# Changing a nanobody against the putative acetyltransferase YwnH

The target is the putative phosphinothricin acetyltransferase YwnH from Anaeromyxobacter: MRVRRLEPADLDACLDLFAAVCAERRWLATEPPVDRREVRRGWEALLGTGEGTLLLAEAGAGAPPAGLAMLVGRTLPQLGMLVASGSRRQGVGDALVRAAVGWARAAGARELVLHVFPHNTAARALYAKHGFAQTAVLRRAFPRSTGERWDAIRMTKPLRAGGDGG

The starting nanobody, numbered sequentially along its chain like the target: EVQLVESGGGLVQPGGSLRLSCTASGMISSINTMGWYRQAPGNQRELAATISSGGSTDYADSVKGRFTISRDKNTVYLQMNSLKPEDTAVYYCHLIEYRLGLLIRFYWGQGTQVTVSS

The predicted pose of the binder on its target:
Amino acid sequence: MRVRRLEPADLDACLDLFAAVCAERRWLATEPPVDRREVRRGWEALLGTGEGTLLLAEAGAGAPPAGLAMLVGRTLPQLGMLVASGSRRQGVGDALVRAAVGWARAAGARELVLHVFPHNTAARALYAKHGFAQTAVLRRAFPRSTGERWDAIRMTKPLRAGGDGG
Amino acid sequence: EVQLVESGGGLVQPGGSLRLSCTASGMISSINTMGWYRQAPGNQRELAATISSGGSTDYADSVKGRFTISRDKNTVYLQMNSLKPEDTAVYYCHLIEYRLGLLIRFYWGQGTQVTVSS
Repeated sequence: MRVRRLEPADLDACLDLFAAVCAERRWLATEPPVDRREVRRGWEALLGTGEGTLLLAEAGAGAPPAGLAMLVGRTLPQLGMLVASGSRRQGVGDALVRAAVGWARAAGARELVLHVFPHNTAARALYAKHGFAQTAVLRRAFPRSTGERWDAIRMTKPLRAGGDGG
Repeated sequence: EVQLVESGGGLVQPGGSLRLSCTASGMISSINTMGWYRQAPGNQRELAATISSGGSTDYADSVKGRFTISRDKNTVYLQMNSLKPEDTAVYYCHLIEYRLGLLIRFYWGQGTQVTVSS
């Protein structure tokens, strides 16, 4: 599994993947219909600023995207990620988290923060394995199309430049 | 549609203090980062300070120890002490709104002028 920075030529395939995961209505705050122009605009702005990055997981050069990670903020990075439904439980998430932590350390970040729905027990276990710990619950933070409001769990990983046991 | 409303700029002598404030009006995600960028004439816009909705802060080296960022929900404050002529710039409020997953939105205020002059 390769992880690399997303390039402009990857945008359409990655937007397709994002929309497909949103359509599951389980893992991400965004639900269909997905405003693809809005998402593209945000991703392009992030890639243009140097204040974050987008990472793409692929099985090999030219393979379809298996997963995505977004890091926003150089000094206080926020991590978001997804894995294609057909690629789950194949180490894609581990590769993305390792690459995200590497990027954050290289950027000099003191910590890496993410948010995850409580019912996403697979993602929570993955993050815990990589040294993230729950630091807050954001109650009823995300309205759903059904009228429900879902909680989110904040998880934080402390970082240090080189060699910290963390 | 989120709007950022800034206030607190003005003219001050070297060594003086100013306090900027910025309020995000409208509905925003509870997961966000607010802060201040500044732009002097002829220069690129640069970060001054940021604060996350979780309370984590960061500062440009040029302002550490002199500027303090704080927030109360959707209002961010920048306390600027020991001001120098080099701090003269337009200060822009900035909001990054995260939608859990991979959707982000960026917002900028109209800017407020800070002038440090004897």

All structures and outcomes here come from computation, and none was measured in an experiment.

## Leu102Phe

Leu102, in the nanobody's CDR3, sits in a largely hydrophobic pocket formed by the target's Phe18, Trp43, Leu68, Ala69, Met70, Gly80, Met81 and Leu82, with a backbone hydrogen bond to Trp43. With phenylalanine here, predicted binding is about the same. The ring keeps these contacts and also reaches the target's Leu54, so the pocket seems to accept it without rewarding it. Leucine stays.

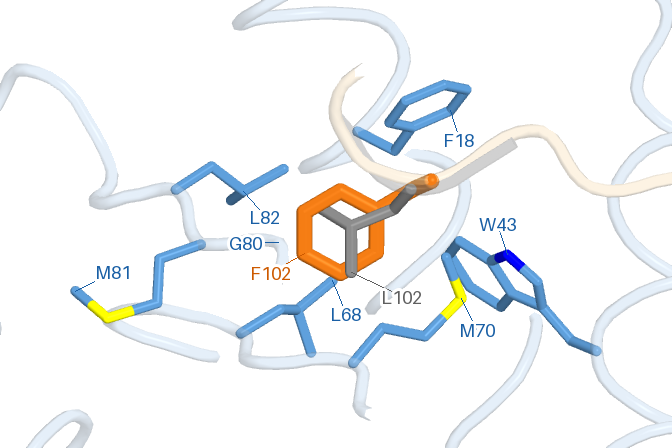
Leu102Phe among target Phe18, Trp43 and Met70, with the old side chain gray, the new one orange and target residues blue. Here and below, any dashes link polar atoms that lie close in one sampled model; a bond that most other predictions lack is treated as absent in the text.

## Leu102Tyr

The same pocket-filling leucine becomes tyrosine. This variant is expected to be a much weaker binder, and it cannot be placed reliably on the target. Tyrosine differs from the tolerated phenylalanine only by a hydroxyl, which probably finds neither room nor a hydrogen-bonding partner in these greasy surroundings.

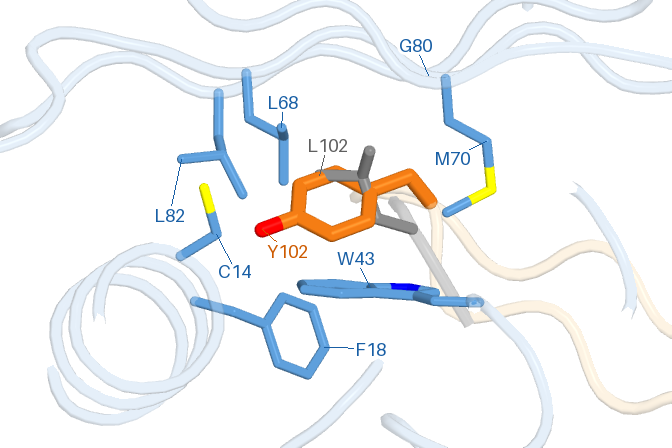
Leu102Tyr with target Cys14, Phe18, Trp43 and Leu82.

## Thr57Glu

Thr57 in CDR2 makes a backbone hydrogen bond to the target's Arg110. Swapping it for glutamate is predicted to weaken binding, and leaves the binding geometry uncertain. A negative charge near arginine looks attractive, but the existing bond uses the backbone, and the side chain need not point the same way. The cause of the loss is unclear.

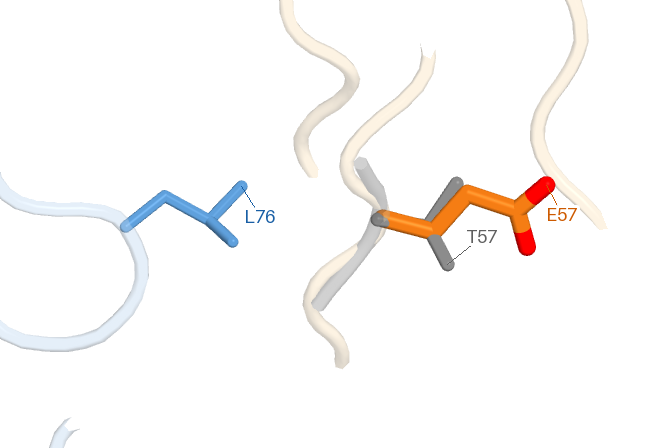
Thr57Glu near target Leu76, with the variant laid onto the earlier design's pose.

## Ser30Ile and Gly101Pro

Ser30 in CDR1 only grazes the target's Leu138 and Ala141, while Gly101 in CDR3 brushes its Leu28, Met70 and Gly80. Together, isoleucine and proline are expected to neither help nor hurt. Ile30 remains peripheral, and Pro101 settles against Leu28 and Gly80. Meanwhile, binder Leu100 loses target Phe117 and binder Leu102 loses target Ala69, so gains and losses may cancel. Neither change is kept.

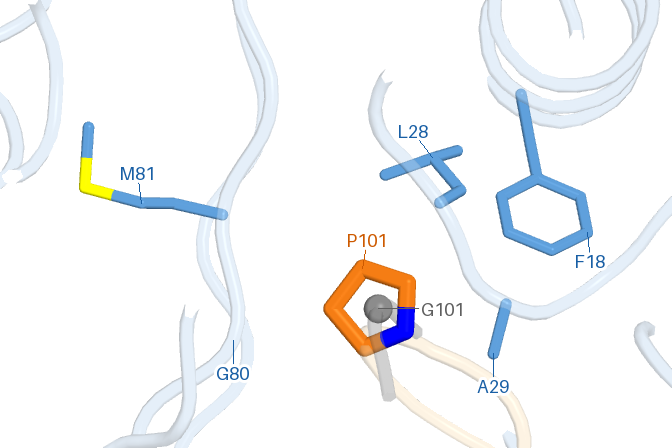
Gly101Pro with target Leu28, Ala29 and Gly80.

## Ile104Val and Phe106His

In CDR3, Ile104 lies against the target's Gly42, Leu46, Met70 and Val72, and Phe106 rests on its helical residues Ala45 and Leu46. The variant with valine and histidine is predicted to bind more weakly. No dependable model of the complex emerges. Polar histidine may suit that nonpolar helix face poorly, though the two changes cannot be separated here.

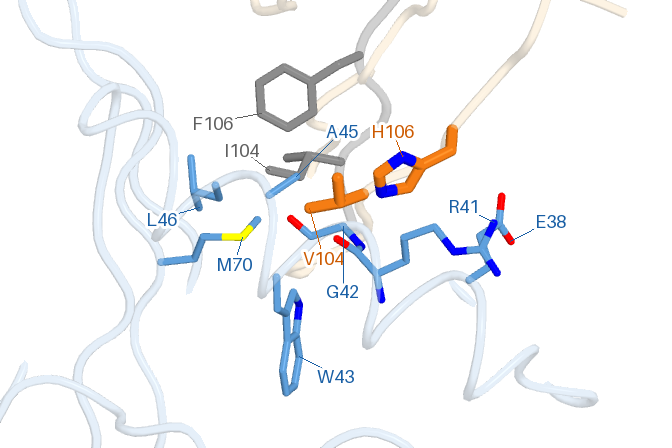
Ile104Val and Phe106His with target Gly42, Ala45, Leu46 and Met70.

## Tyr98Arg

Tyr98 in CDR3 leans on Val72 and Gln78, both in target strands. Arginine in its place is expected to hurt, and the nanobody's position becomes uncertain. A flexible, charged side chain is probably a poor substitute for a flat ring on this uncharged patch.

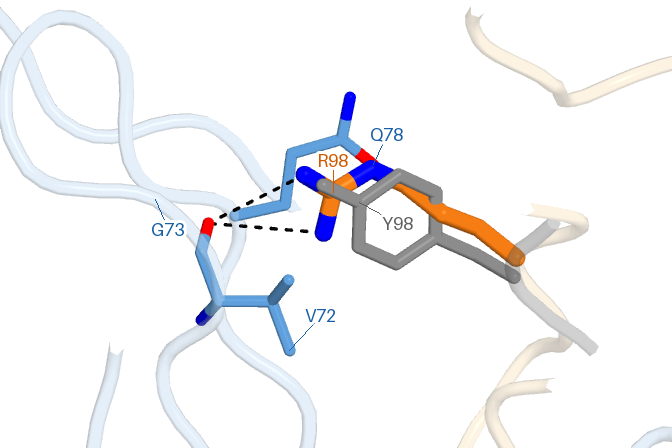
Tyr98Arg with target Val72, Gly73 and Gln78.

## Leu100Val and Ile104His

Leu100 in CDR3 forms a backbone-to-backbone hydrogen bond with the target's Ala29 and nestles against its His115, Val116, Phe117 and Phe142. Here it becomes valine, while Ile104, on the patch around target Met70, becomes histidine. The pair is predicted to weaken binding sharply, with no trustworthy placement on the target. Valine may be too short, histidine too polar, or both.

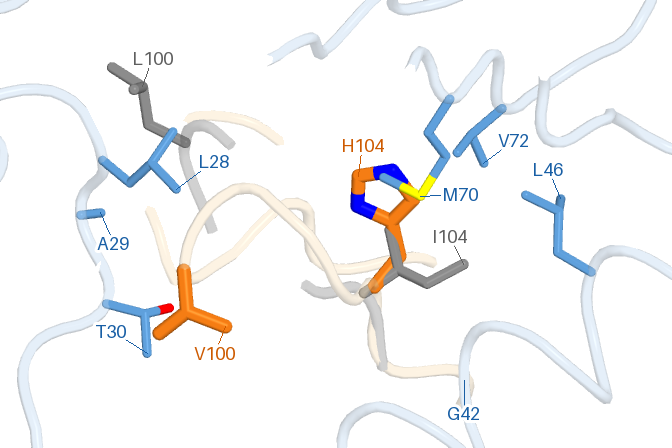
Leu100Val and Ile104His near target Ala29, Leu46 and Met70, with the variant laid onto the earlier design's pose.

## Tyr98Trp

Tyr98, still beside the target's Val72 and Gln78, now becomes tryptophan. The result is expected to be a much stronger binder, and it becomes the working design.

Trp98 lies against Gln78 but no longer against Val72. Elsewhere, binder Thr50 gains contact with target Leu76, while binder Ile31 and Leu102 lose target Leu138 and Ala69, respectively. The broader ring may cover the strand surface better, but these contacts alone do not explain so large a gain.

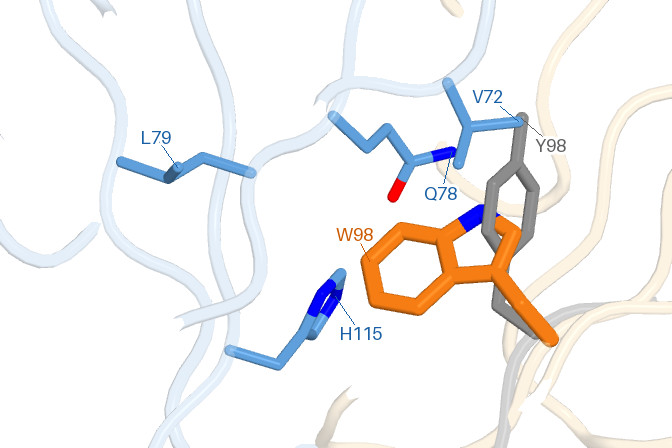
Tyr98Trp with target Val72, Gln78, Leu79 and His115.

## Ile96Leu and Leu103Tyr

These CDR3 changes affect Ile96, which touches the target's Val72, and Leu103, which touches its Glu38 and Val39. With leucine at 96 and tyrosine at 103, the variant is predicted to bind about as tightly as the working design. Both new residues keep the old partners, though binder Thr50 slips off target Leu76. These positions seem to have some latitude, but neither change is carried forward.

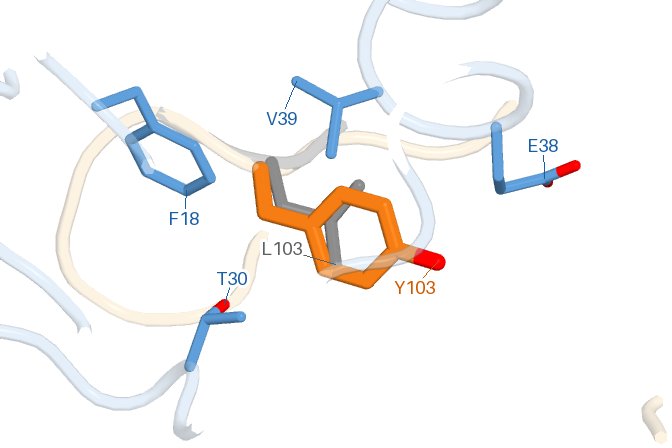
Leu103Tyr with target Phe18, Thr30, Glu38 and Val39.

## Trp98Leu

The nanobody's Trp98, resting on target Gln78, is replaced with leucine. This change is expected to hurt. Leu98 touches both Val72 and Gln78, as tyrosine did, while binder Ile104 loses target Leu46. Taken together, the variants at 98 suggest that a broad aromatic face matters more than hydrophobicity alone, and tryptophan stays.

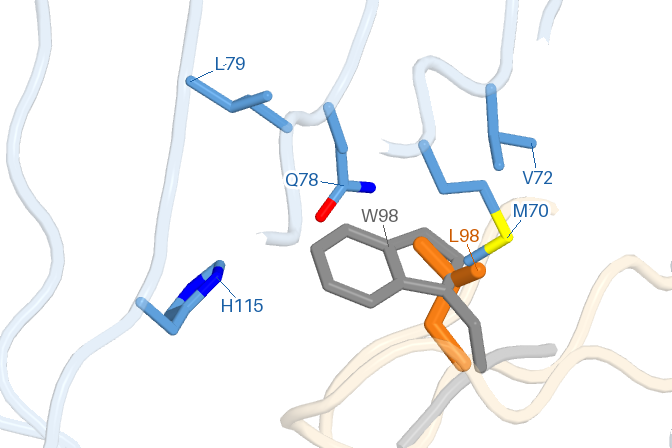
Trp98Leu with target Met70, Val72, Gln78 and Leu79.

## Ile96Ala and Ile104Thr

Both binder isoleucines touch the target's Val72, and Ile104 also covers its Gly42, Leu46 and Met70. Changing them to alanine and threonine yields a variant predicted to bind far more weakly, with no reliable arrangement for the complex. Shrinking one side chain and making the other polar probably strips hydrophobic cover from this patch, although each change's share is unknown.

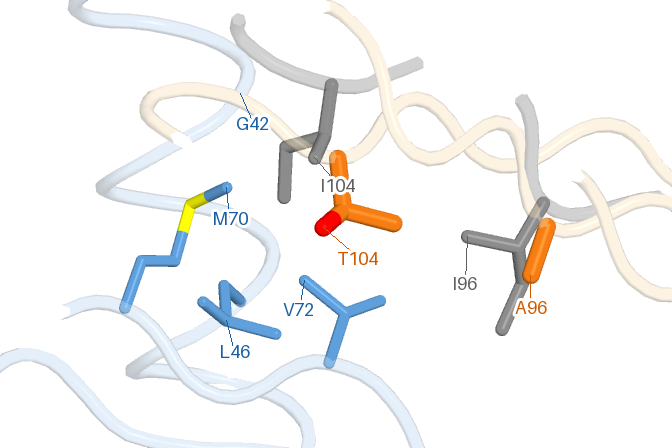
Ile104Thr and Ile96Ala near target Leu46, Met70 and Val72, with the variant laid onto the earlier design's pose.

## Ser53Pro and Leu100Phe

Ser53 in CDR2 just skims the target's Arg154, whereas Leu100 is tucked between target Ala29 and the region around His115. Introducing proline and phenylalanine, respectively, is predicted to weaken binding greatly.

Pro53 only brushes target Glu51. Phe100 keeps His115 and Phe142 but loses Val116, Phe117 and the backbone bond to Ala29. Binder Leu102 also loses packing with target Trp43 and Leu68, and Thr50 leaves target Leu76. The bulky ring may unseat CDR3, though the proline could contribute too.

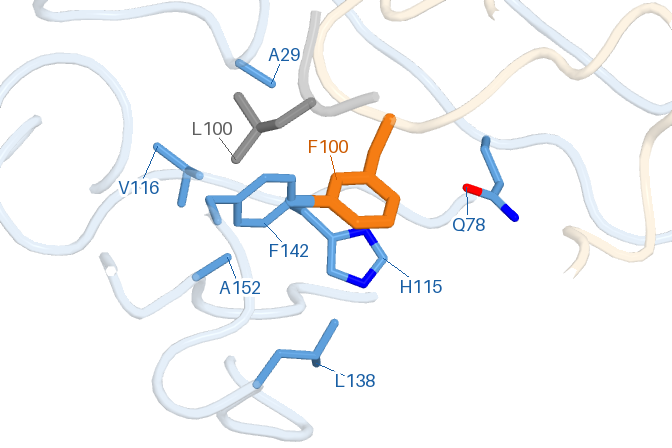
Leu100Phe with target Ala29, His115, Val116 and Phe142.

## Thr33Ile

Thr33 in CDR1 makes only glancing contact with the target's Gln78. With isoleucine there, the nanobody is expected to be a weaker binder. Ile33 does no more than graze target Leu76 and Gln78, while binder Thr50 and Ile104 lose target Leu76 and Leu46, respectively. The extra bulk may nudge its neighbors out of place without adding useful packing.

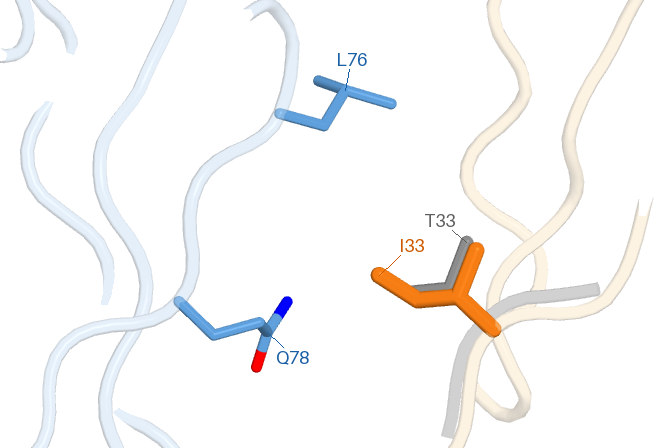
Thr33Ile with target Leu76 and Gln78.

## Phe106Tyr

This change adds a hydroxyl to binder Phe106, the ring on the target's Ala45 and Leu46. It is expected to hurt badly. Tyr106 touches Gly42 and Ala45 but loses Leu46, and the binder's Thr50 and Asp58 both lose packing on target Leu76. As the earlier variant containing histidine also hinted, this helix face seems to prefer a wholly nonpolar ring.

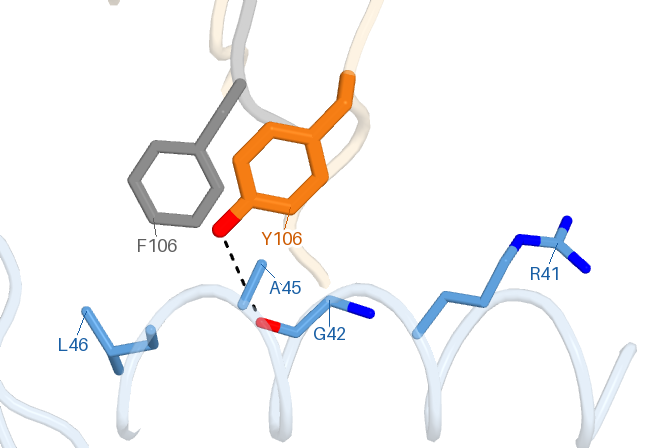
Phe106Tyr with target Arg41, Gly42, Ala45 and Leu46.

## Arg99Asp and Ile104Val

Arg99 in CDR3 lightly touches the target's Ala29, Thr30 and Phe142, and Ile104 sits on its Gly42, Leu46, Met70 and Val72. Aspartate at 99 with valine at 104 is predicted to strengthen binding, so both changes enter the working design.

Asp99 rests against Ala29 and hydrogen-bonds to Thr30, including its backbone. A short carboxylate is well suited to accepting such bonds from a loop. Val104 gives up Leu46 but keeps its other partners. The new hydrogen bonds are a plausible source of the gain, but neither change was tried alone.

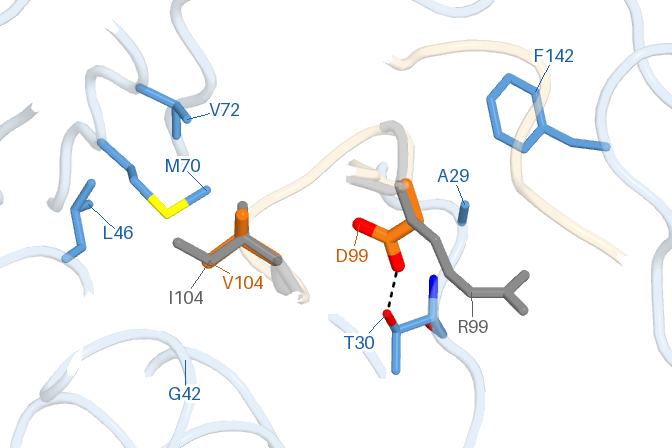
Ile104Val and Arg99Asp with target Ala29, Thr30, Met70 and Val72.

## Arg105Pro

Arg105 in CDR3 forms a salt bridge with the target's Glu38. The proline variant is predicted to bind much more weakly. The nanobody docks differently, with Pro105 against target Val72 and the salt bridge gone. Proline both removes the charge and constrains the backbone, and either could upset the fit.

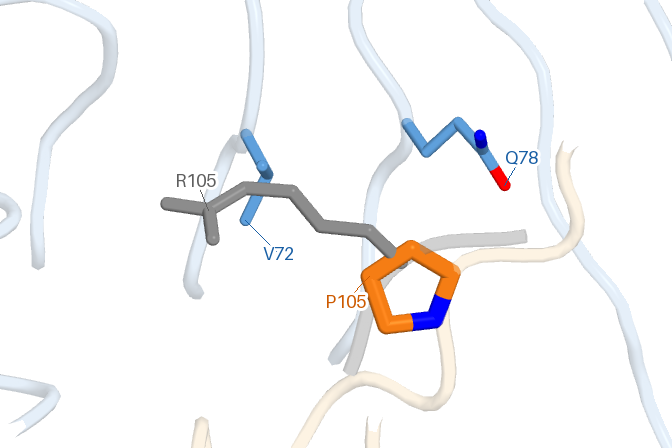
Arg105Pro with target Val72 and Gln78, with the old binder laid onto the new pose.

## Gly54Glu and Ser56Ala

In CDR2, Gly54 has only faint contact with the target's Arg154, while Ser56 touches its Leu76 and hydrogen-bonds to its Glu111. Glutamate at 54 and alanine at 56 are together expected to hurt. Glu54 does form a salt bridge with Arg154, but Ala56 keeps only Leu76, and binder Thr50 loses that same leucine. The new charge pair apparently fails to offset these losses.

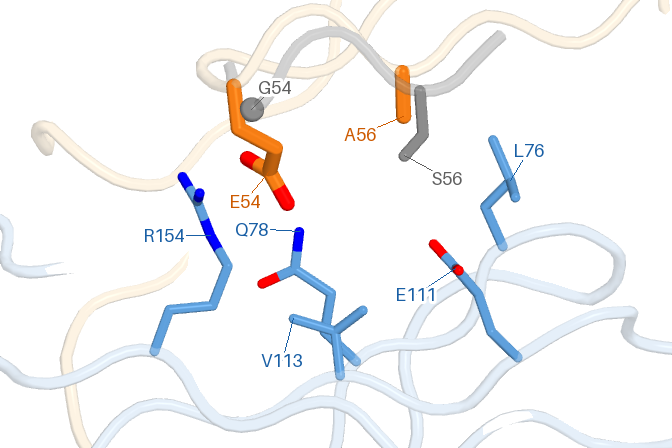
Gly54Glu and Ser56Ala with target Leu76, Glu111 and Arg154.

## Ser56Ala and Ile96Leu

Binder Ser56, the partner of target Glu111, again becomes alanine, this time as Ile96, on target Val72, becomes leucine. This variant is expected to be a weaker binder. Leu96 holds on to Val72, but the Glu111 bond and Thr50's contact with target Leu76 disappear. Since Ile96Leu was tolerated in an earlier pair, the missing serine hydroxyl is the likelier cause, though it was never removed on its own.

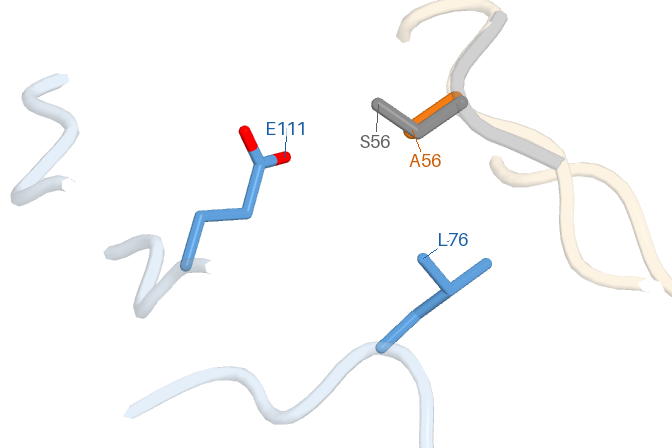
Ser56Ala with target Leu76 and Glu111.

## The final design and what this target wants

The best design carries Tyr98Trp, Arg99Asp and Ile104Val, and is predicted to bind much more tightly than the starting nanobody: EVQLVESGGGLVQPGGSLRLSCTASGMISSINTMGWYRQAPGNQRELAATISSGGSTDYADSVKGRFTISRDKNTVYLQMNSLKPEDTAVYYCHLIEWDLGLLVRFYWGQGTQVTVSS

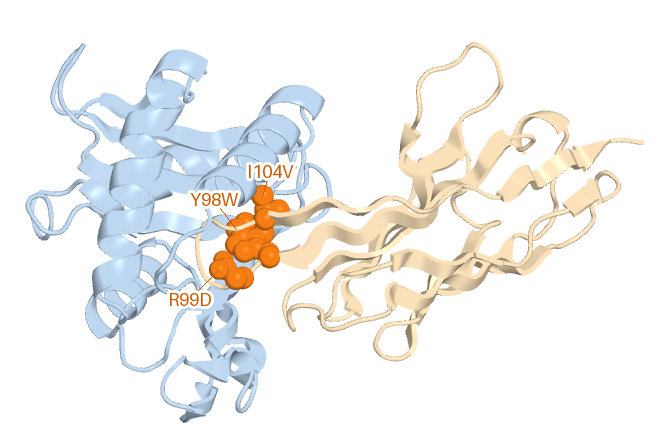
The whole final complex, with the target pale blue, the binder pale orange and the side chains that differ from the start as orange spheres.

The predictions favor an interface carried by a largely hydrophobic CDR3. The clearest preference is tryptophan at 98, which in the confidently modelled final complex spreads over the target's Met70, Val72, Gln78, Leu79 and Gly80. They also favor leucine at 100, leucine or phenylalanine in the pocket at 102, isoleucine or valine at 104, and phenylalanine at 106. Binder positions 96 and 103 appear more forgiving, at least of bulky replacements.

Around this core, the models favor specific polar pairs: binder Asp99 with target Thr30, Arg105 with target Glu38, and Ser56 with target Glu111. Binder Thr57 and Asp58 complete the CDR2 contact at target Arg110.

The predictions argue against tyrosine at 102 or 106, arginine or leucine at 98, proline at 105, glutamate at 57 and isoleucine at 33. On the weaker evidence of paired changes, they also discourage resizing Leu100, putting a polar residue at 104 or removing the hydroxyl of Ser56.